Biochemist: The target is a baseplate assembly protein from Pseudomonadota, and the chain shown may be only one of its domains.
Target sequence: MIDLSQLPAPNVVEALDYEAILAERKARLLELWPAEEREALAARLALESDPITKLLQENAYREIVLRQRINDAARAVMLAYAREQDLDHLGANYGVPRLVGEPDNRYRHRVQQGFHRLAAAGPANAYRQHALGVSLGVVDVEVFSESPGQVTVAVLGREVRPASELSEEGAALGMALFGPAQEAGKAHAIATNDSALLRQVLLAVNADDVRPLTDHVIVRAPVVHSLSIDAVIEVLPGPDAELVRERRISALREHLASARRIGHDITRAGIIAALVEPGVHNVRLAEPQTDVVCQPGEIAAVLSITVRAEVVHA
The starting binder is a 65-residue minibinder.
Binder sequence: GPTQAQVDLLREYLARGRLTADDIFYLLMQSINHGYRPFKDILVDYVYEKGYDKDPDFAILLRNV

A model of the two together, with the target as the first chain:
Amino acid sequence: MIDLSQLPAPNVVEALDYEAILAERKARLLELWPAEEREALAARLALESDPITKLLQENAYREIVLRQRINDAARAVMLAYAREQDLDHLGANYGVPRLVGEPDNRYRHRVQQGFHRLAAAGPANAYRQHALGVSLGVVDVEVFSESPGQVTVAVLGREVRPASELSEEGAALGMALFGPAQEAGKAHAIATNDSALLRQVLLAVNADDVRPLTDHVIVRAPVVHSLSIDAVIEVLPGPDAELVRERRISALREHLASARRIGHDITRAGIIAALVEPGVHNVRLAEPQTDVVCQPGEIAAVLSITVRAEVVHA
Amino acid sequence: GPTQAQVDLLREYLARGRLTADDIFYLLMQSINHGYRPFKDILVDYVYEKGYDKDPDFAILLRNV
Repeated sequence: MIDLSQLPAPNVVEALDYEAILAERKARLLELWPAEEREALAARLALESDPITKLLQENAYREIVLRQRINDAARAVMLAYAREQDLDHLGANYGVPRLVGEPDNRYRHRVQQGFHRLAAAGPANAYRQHALGVSLGVVDVEVFSESPGQVTVAVLGREVRPASELSEEGAALGMALFGPAQEAGKAHAIATNDSALLRQVLLAVNADDVRPLTDHVIVRAPVVHSLSIDAVIEVLPGPDAELVRERRISALREHLASARRIGHDITRAGIIAALVEPGVHNVRLAEPQTDVVCQPGEIAAVLSITVRAEVVHA
Repeated sequence: GPTQAQVDLLREYLARGRLTADDIFYLLMQSINHGYRPFKDILVDYVYEKGYDKDPDFAILLRNV
């Protein structure tokens, strides 16, 4: 997808210079004036107080205002530059309405993706784009196929909430029939998602103008791989070991937040790298004992972070 | 897979008649997503019995059965 911010400025948007416009208008008036009187007129046009000079100054000002309006109108119809209501009209032309409270840059990106969907038949991109367009509560979407004719749309929500729409009996039955996923040798759980969000995505991607008739579309939450982080940072003498620990925990949390996407691994090397800074001799990582590898439709969830600092003499 | 005890439990809850339309939608959606055909078949019959098939949202869901 083309990065619109890297395109050169459009030719239709002109640089405007009041003094150049005024000079041109003065020159044109001299051309229209009787030749034998032009020197006298030029002397008058040098005077700010002369009524003809004032008229040309107002005309030059009017010209620049009108040409600024033309520049603004040109920008308003370009996806790269359009804002607010002008951007809304562009999005509507591509069938991509703005979500309530959606910022211009997020919306511009969705409109551009909608255009690419229409121009290039990519069914996975179409499902992804429609799922993201349901709500700001949709954080991430992964589209994949587990078997021929089946399309799985995995949806990560901003918040994991109980199924608040369900009655007490409905929730109890749902747990009894579909409870946590089973997997030998691993702690897996199917995240209980907001059933309203999953329902909205299911309805959006199954609309007649979205889903090919041959597709069997499944919408679900990602399967969760839970882990705990247990580490010791070995700090050289000199720095306050507790201050180092606190700083590195913050860095680790930032790393984990940036890596929170469906299908994204959490590696031991990534954790160790986040815990290292100048003054740290080594990191001993007790948990996780192995990398957490995520298959399509899987996500890693960190249950706890325990980091201790020990002073060592190297 | 679905056990006979789970099938019996589903039928018991349906017979009680206290499950809401939202409950049924969720249960059917999950049955389809997990590939649990015994639950799906029972819930589809119940959806038609209750007239929920006339609801546009259920109509969309039923296209996946």
What does the site look like?

Structural biologist: Mostly helical and greasy, with charged spots. The target offers Leu173, Leu177 and Phe178 on one stretch, Leu198, Leu202 and Leu203 on another, and a strand around Ile218. Glu169 and Arg199 supply charge. Binder helix 1 lies on the first stretch, helix 2 runs through the middle, and helix 4 reaches Leu203 and Asn206. Every structure and every binding outcome discussed here is computed by a model; none has been measured.

Biochemist: Round one combines Gln6Thr on helix 1 with Asp23Glu, Phe25Val and Leu27Met on helix 2. How does it fare?

Structural biologist: It is a poorer predicted binder, so the template stays. In the template, Gln6 hydrogen-bonds to the backbone of the target's Ala176, Asp23 hydrogen-bonds to Ser167, Phe25 packs against Arg199 and Leu202, and Leu27 covers Leu173. The variant's placement is too uncertain to read new contacts. Phe25Val removes an aromatic ring, which may contribute, but the four edits can't be separated.

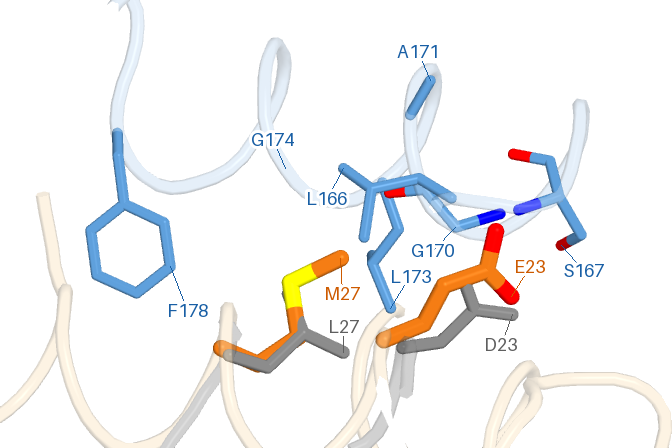
Leu27Met and Asp23Glu near the target's Ser167, Gly170 and Leu173, with the variant laid onto the earlier design's pose; old side chains are gray, new ones orange and target residues blue. Each close-up shows one of several predicted models, with close polar atoms joined by dashes; the discussion ignores those that don't recur across predictions.

Biochemist: Round two has Gln6Tyr, Arg18Leu in the loop after helix 1, and Met29Phe on helix 2.

Structural biologist: This set is expected to hurt, and none of it is kept. Arg18 forms a salt bridge with the target's Glu169, and leucine has no charge to replace it; that is a plausible part of the loss. Met29 sits on Leu198 and Leu202. The model gives no dependable placement for the new side chains, so their own effects stay open.

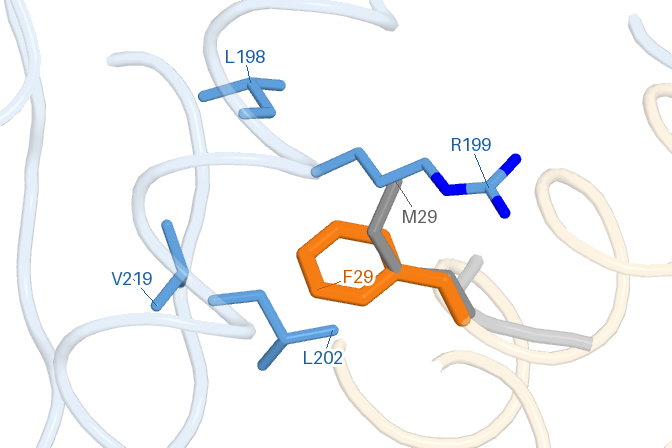
Met29Phe near the target's Leu198, Arg199 and Leu202, with the variant laid onto the earlier design's pose.

Biochemist: Round three tries Gln6Asp, Ser31Glu on helix 2 and Arg63Tyr on helix 4.

Structural biologist: The trio is predicted to destabilize the complex, and the template is unchanged. Asp6 still touches Leu177 but loses the hydrogen bond to Ala176. Glu31, like Ser31, makes only marginal contact with Phe178. Arg63 gives up its salt bridge with the target's Asp208 and its bond to the Asn206 backbone, while Tyr63 lands on Gln200. The whole binder also shifts, and Asp22 loses its salt bridge with Arg199, so no single edit can be blamed.

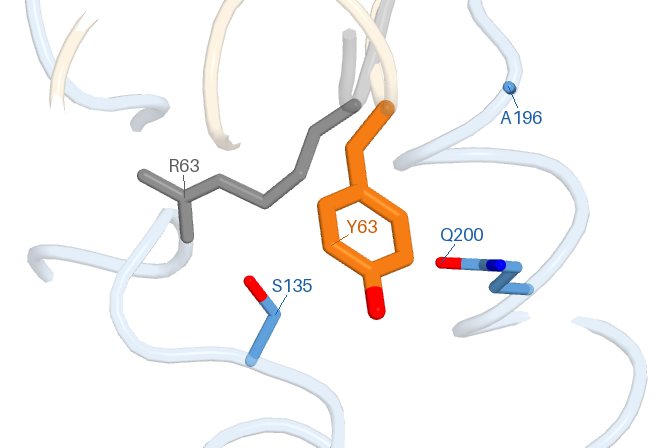
Arg63Tyr near the target's Ser135, Ala196 and Gln200, with the old binder laid onto the new pose.

Biochemist: Round four puts Asp23Phe and Gln30Tyr on helix 2, and Asp57Leu and Arg63Tyr on helix 4.

Structural biologist: A much poorer predicted binder, so nothing carries over. Asp23 and Asp57 both have polar work to do in the template: the first hydrogen-bonds to Ser167, the second pairs with Arg199. Phenylalanine and leucine can do neither, which probably matters. Gln30 packs on Phe178, but what Tyr30 does there is unclear, because the variant's pose is unreliable.

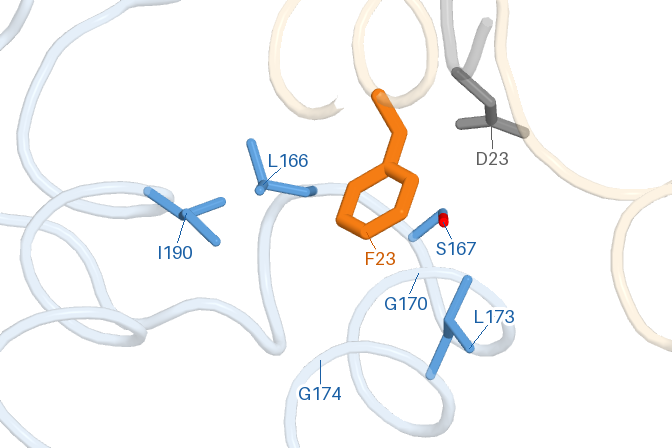
Asp23Phe near the target's Leu166, Ser167, Gly170 and Leu173.

Biochemist: Round five: Leu19Ile in the loop, Tyr26Trp on helix 2, Leu61Thr on helix 4.

Structural biologist: The complex is predicted to be weaker, and the template stands. Ile19 keeps the contact with Glu169. Trp26 reaches more of the target than Tyr26 did, including Val160, Leu166 and Phe178, yet the binder moves. Asp22 swaps Arg199 for Arg161, and Asn33 leaves Ile218. Thr61 loses the slight touch on Leu202. A bulkier ring at 26 may force the shift, though that remains an inference.

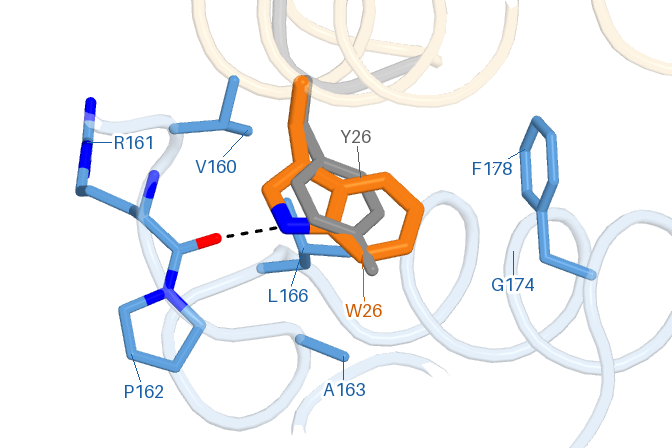
Tyr26Trp near the target's Val160, Leu166, Gly174 and Phe178, with the old binder laid onto the new pose.

Biochemist: Round six brings Leu19Tyr, Phe25Leu and Asp57Arg.

Structural biologist: It is expected to hurt, so the template is kept. The clearest suspect is Asp57Arg, which puts a positive charge where Asp57 had paired with the target's positive Arg199. Phe25 also loses its ring beside Arg199 and Leu202, and Leu19 had rested on Glu169. With no trustworthy pose, the shares can't be assigned.

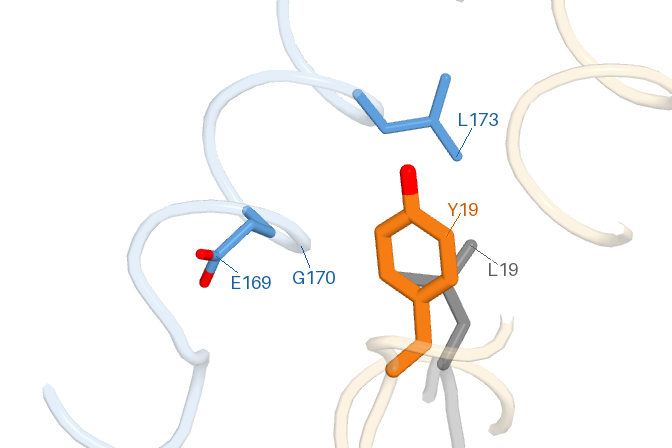
Leu19Tyr near the target's Glu169, Gly170 and Leu173.

Biochemist: Round seven: Ser31Ala, Lys40Ile on helix 3, Arg63Lys and Asn64Leu.

Structural biologist: Essentially no change is predicted, and the template is not replaced. Ala31 packs on Phe178 more firmly than Ser31. Residue 40 has no steady target partner either way. Lys63 drops the contacts Arg63 made with Asn206 and Asp208, while Leu64 trades its contact with His216 for Leu202 and Asn206. Gains and losses may cancel.

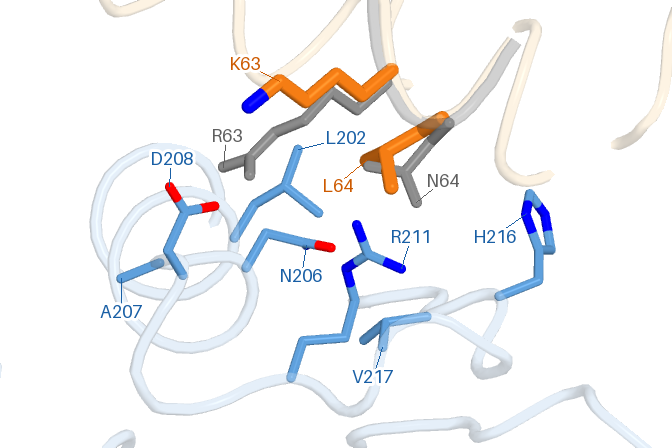
Asn64Leu and Arg63Lys near the target's Leu202, Asn206, Asp208 and His216.

Biochemist: Round eight changes three helix 2 positions: Phe25Trp, Leu27Asp and Ser31His.

Structural biologist: This one is predicted to destabilize the complex badly, leaving the template as it was. Leu27 sits against the target's Leu173, and aspartate would bring a charge to that oily contact, a likely source of trouble. Trp25 and His31 can't be judged separately, since the pose isn't reliable.

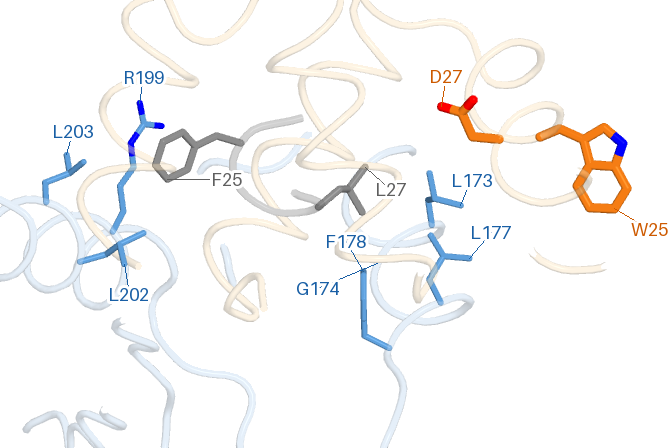
Phe25Trp and Leu27Asp near the target's Leu173, Arg199 and Leu202, with the variant laid onto the earlier design's pose.

Biochemist: Round nine has Gln30Trp and Ile32Arg on helix 2, with Arg63Lys again.

Structural biologist: A better predicted binder; all three edits enter the template. Trp30 spreads over Leu166, Gly174 and Phe178 and hydrogen-bonds to Ser195. Ile32 had no steady partner, whereas Arg32 hydrogen-bonds to the backbone of Val217. Lys63 lies near Arg211, a like charge, so it is a less obvious contributor. New polar and aromatic contacts in helix 2 probably help.

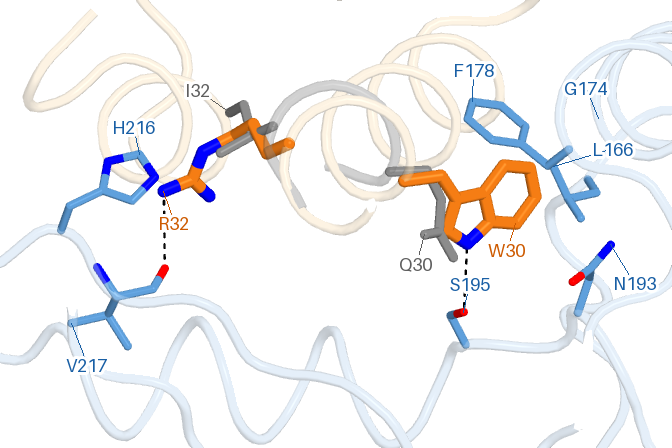
Gln30Trp and Ile32Arg near the target's Leu166, Phe178, Ser195 and Val217.

Biochemist: Round ten, on that new template: Ser31Ala, His34Phe, Leu61Met and Asn64Leu.

Structural biologist: Together they are predicted to stabilize the complex further, and all four are kept. Ala31 and Phe34 both pack on the target's Phe178; losing polarity beside that ring plausibly helps. Leu64 gives up a hydrogen bond to the Asp215 backbone and packs on Asn206. Met61 holds Leu202 only lightly, less than Leu61 did.

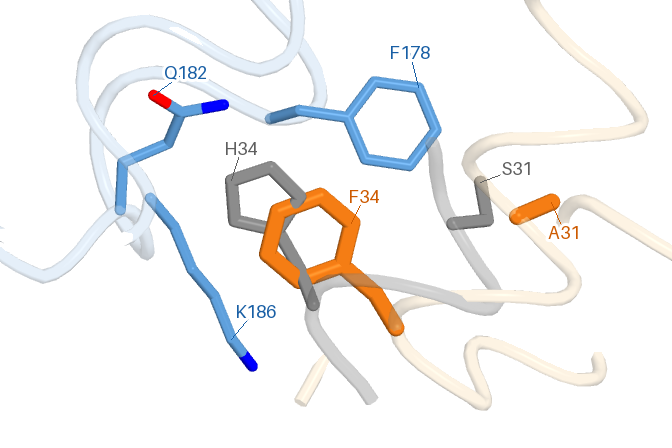
His34Phe and Ser31Ala near the target's Phe178, Gln182 and Lys186.

Biochemist: Round eleven trims side chains: Tyr26Phe, Trp30Leu and Ile60Ala.

Structural biologist: The trimmed version is expected to help, and it becomes the template. Phe26 gives up Tyr26's hydrogen bonds to Glu165 and the Ser195 backbone, settling on Leu166, Ala191, Thr192 and Ser195. Leu30 keeps only Phe178 out of Trp30's broad surface, and Ala60 barely meets Leu203. Elsewhere, Asn33 regains its bond to the Val219 backbone and Met61 packs on Leu202. The edited positions make fewer contacts, yet the prediction improves: the contacts don't fully explain it.

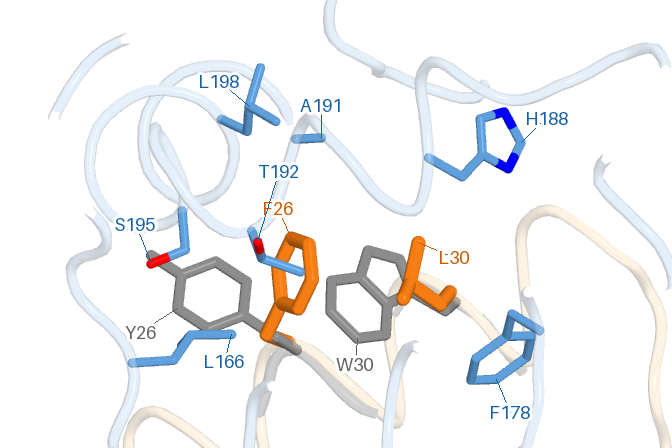
Tyr26Phe and Trp30Leu near the target's Leu166, Phe178, Ala191 and Thr192.

Biochemist: Round twelve: Leu30Val, Asn33Lys, Phe34Ile and Tyr36Leu, the last in the loop after helix 2.

Structural biologist: Much poorer as a predicted binder; the template holds. Val30 and Leu36 still pack on Phe178. Lys33 abandons Ile218 and Val219 for a hydrogen bond to Thr192, and Ile34 leaves Phe178, Gln182 and His188 for Ala181. The pose shifts, and Asp22 loses Arg199. Losing the ring at 34 may be part of it, but the edits came together.

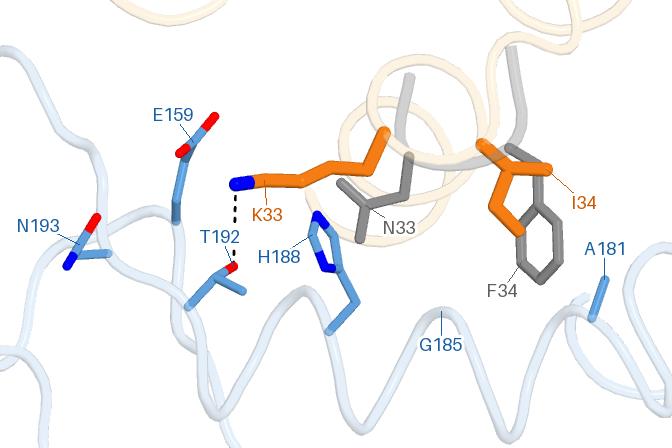
Phe34Ile and Asn33Lys near the target's Ala181, His188 and Thr192, with the old binder laid onto the new pose.

Biochemist: Round thirteen moves to the other end: Tyr13Phe and Arg16His on helix 1, and Leu19Trp.

Structural biologist: The change is expected to hurt, so the template remains. Phe13 keeps Leu173 but leaves Glu169, and His16 loses Arg16's salt bridge with Glu169. Trp19 gains Gly170 and Leu173, but that doesn't offset the predicted loss. Weaker charge pairing at Glu169 is a reasonable explanation.

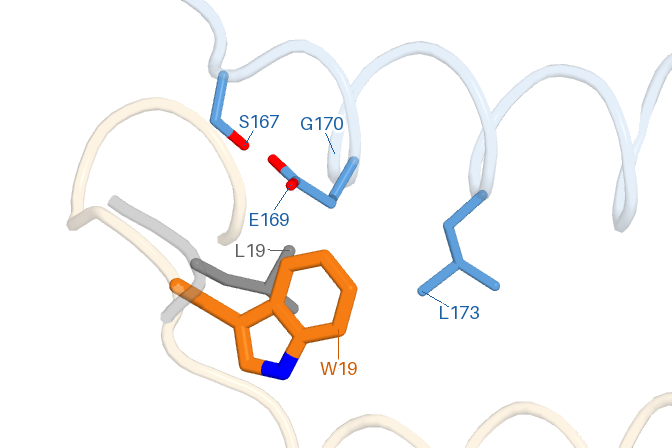
Leu19Trp near the target's Ser167, Glu169, Gly170 and Leu173.

Biochemist: Round fourteen: Arg32Met, Phe39Tyr on helix 3 and Ala60Trp.

Structural biologist: A large predicted loss, and the template is untouched. Met32 has no steady partner, so the hydrogen bond to the Val217 backbone and the packing on His216 go. Tyr39 still covers Leu177 and Phe178, while Trp60 finds no lasting contact at all. The binder shifts and Asp22 drops Arg199. Losing Arg32's polar group probably contributes, though the three edits can't be separated.

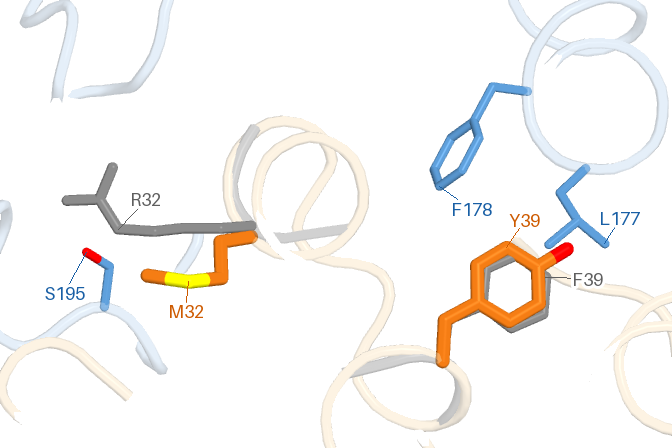
Phe39Tyr and Arg32Met near the target's Leu177, Phe178 and Ser195, with the old binder laid onto the new pose.

Biochemist: Round fifteen: Phe26Tyr, Arg32Tyr and Phe39Leu.

Structural biologist: It is a poorer predicted binder, and the template does not change. Tyr26 hydrogen-bonds to the Ile190 backbone but leaves Ala191 and Thr192. Tyr32 keeps a bond to the Val217 backbone and the contact with His216, and adds Ile218. Leu39 still touches Leu177 and Phe178. Yet Gln6 loses Ala176, and Tyr13 and Arg16 lose Glu169. Those distant losses fit the result, though the contacts don't show which edit causes them.

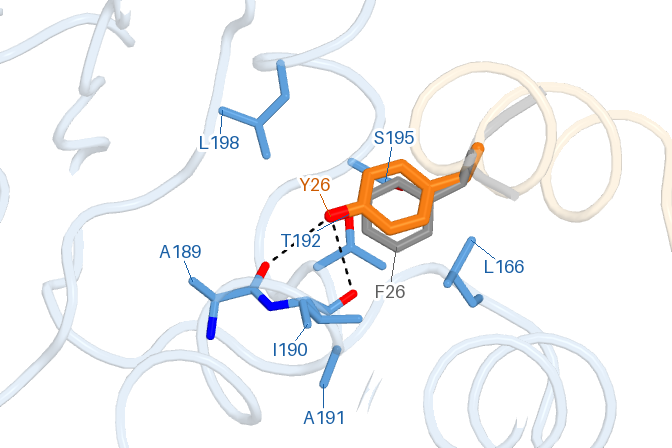
Phe26Tyr near the target's Leu166, Ile190, Ala191 and Thr192.

Biochemist: Which design comes out on top overall?

Structural biologist: The one set in round eleven, predicted to bind far better than the start. It carries Tyr26Phe, Gln30Leu, Ser31Ala, Ile32Arg, His34Phe, Ile60Ala, Leu61Met, Arg63Lys and Asn64Leu.
Final binder sequence: GPTQAQVDLLREYLARGRLTADDIFFLLMLARNFGYRPFKDILVDYVYEKGYDKDPDFAAMLKLV

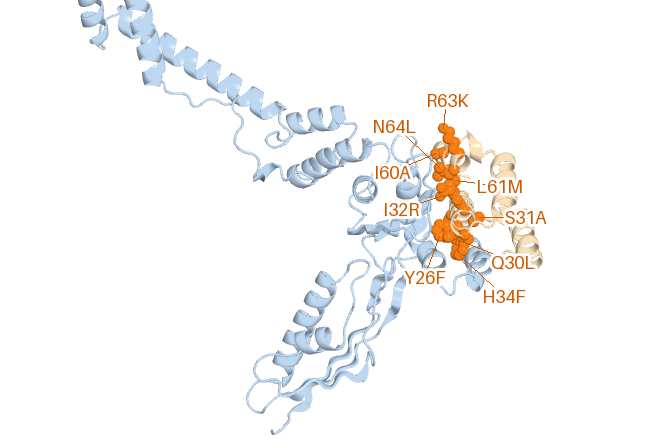
The whole final complex, with the target in pale blue, the binder in pale orange and the side chains that differ from the start as orange spheres.

Biochemist: What does this target want from a binder?

Structural biologist: The predictions favor an oily helix 2 face with polar anchors around it. Around the target's Phe178, they favor leucine at 30, alanine at 31 and phenylalanine at 34. Tryptophan at 30 also did well in the predictions before leucine followed it. At 26, phenylalanine is in the best design, while the switch to tryptophan and the return to tyrosine both fell behind, always alongside other edits.

For polar anchors, the predictions favor keeping Asp23 at Ser167, Asp57 at Arg199, and Arg16 and Arg18 at Glu169; every set that replaced one lost ground. Arginine suits 32, where it reaches the Val217 backbone, and Asn33 is worth keeping beside Ile218 and Val219.

Gln6, Leu19, Phe25, Leu27 and Phe39 are best left alone, since no set that changed them improved the prediction. On helix 4, small alanine at 60 and leucine at 64 are compatible with the best design, but their separate value is unproven. The predictions also advise against charge facing Leu173 and against lost or reversed charge at Arg199 and Glu169. Nor should size be trusted for its own sake: tryptophan at 19 or 26 gained contacts, yet the sets carrying it were poorer predicted binders.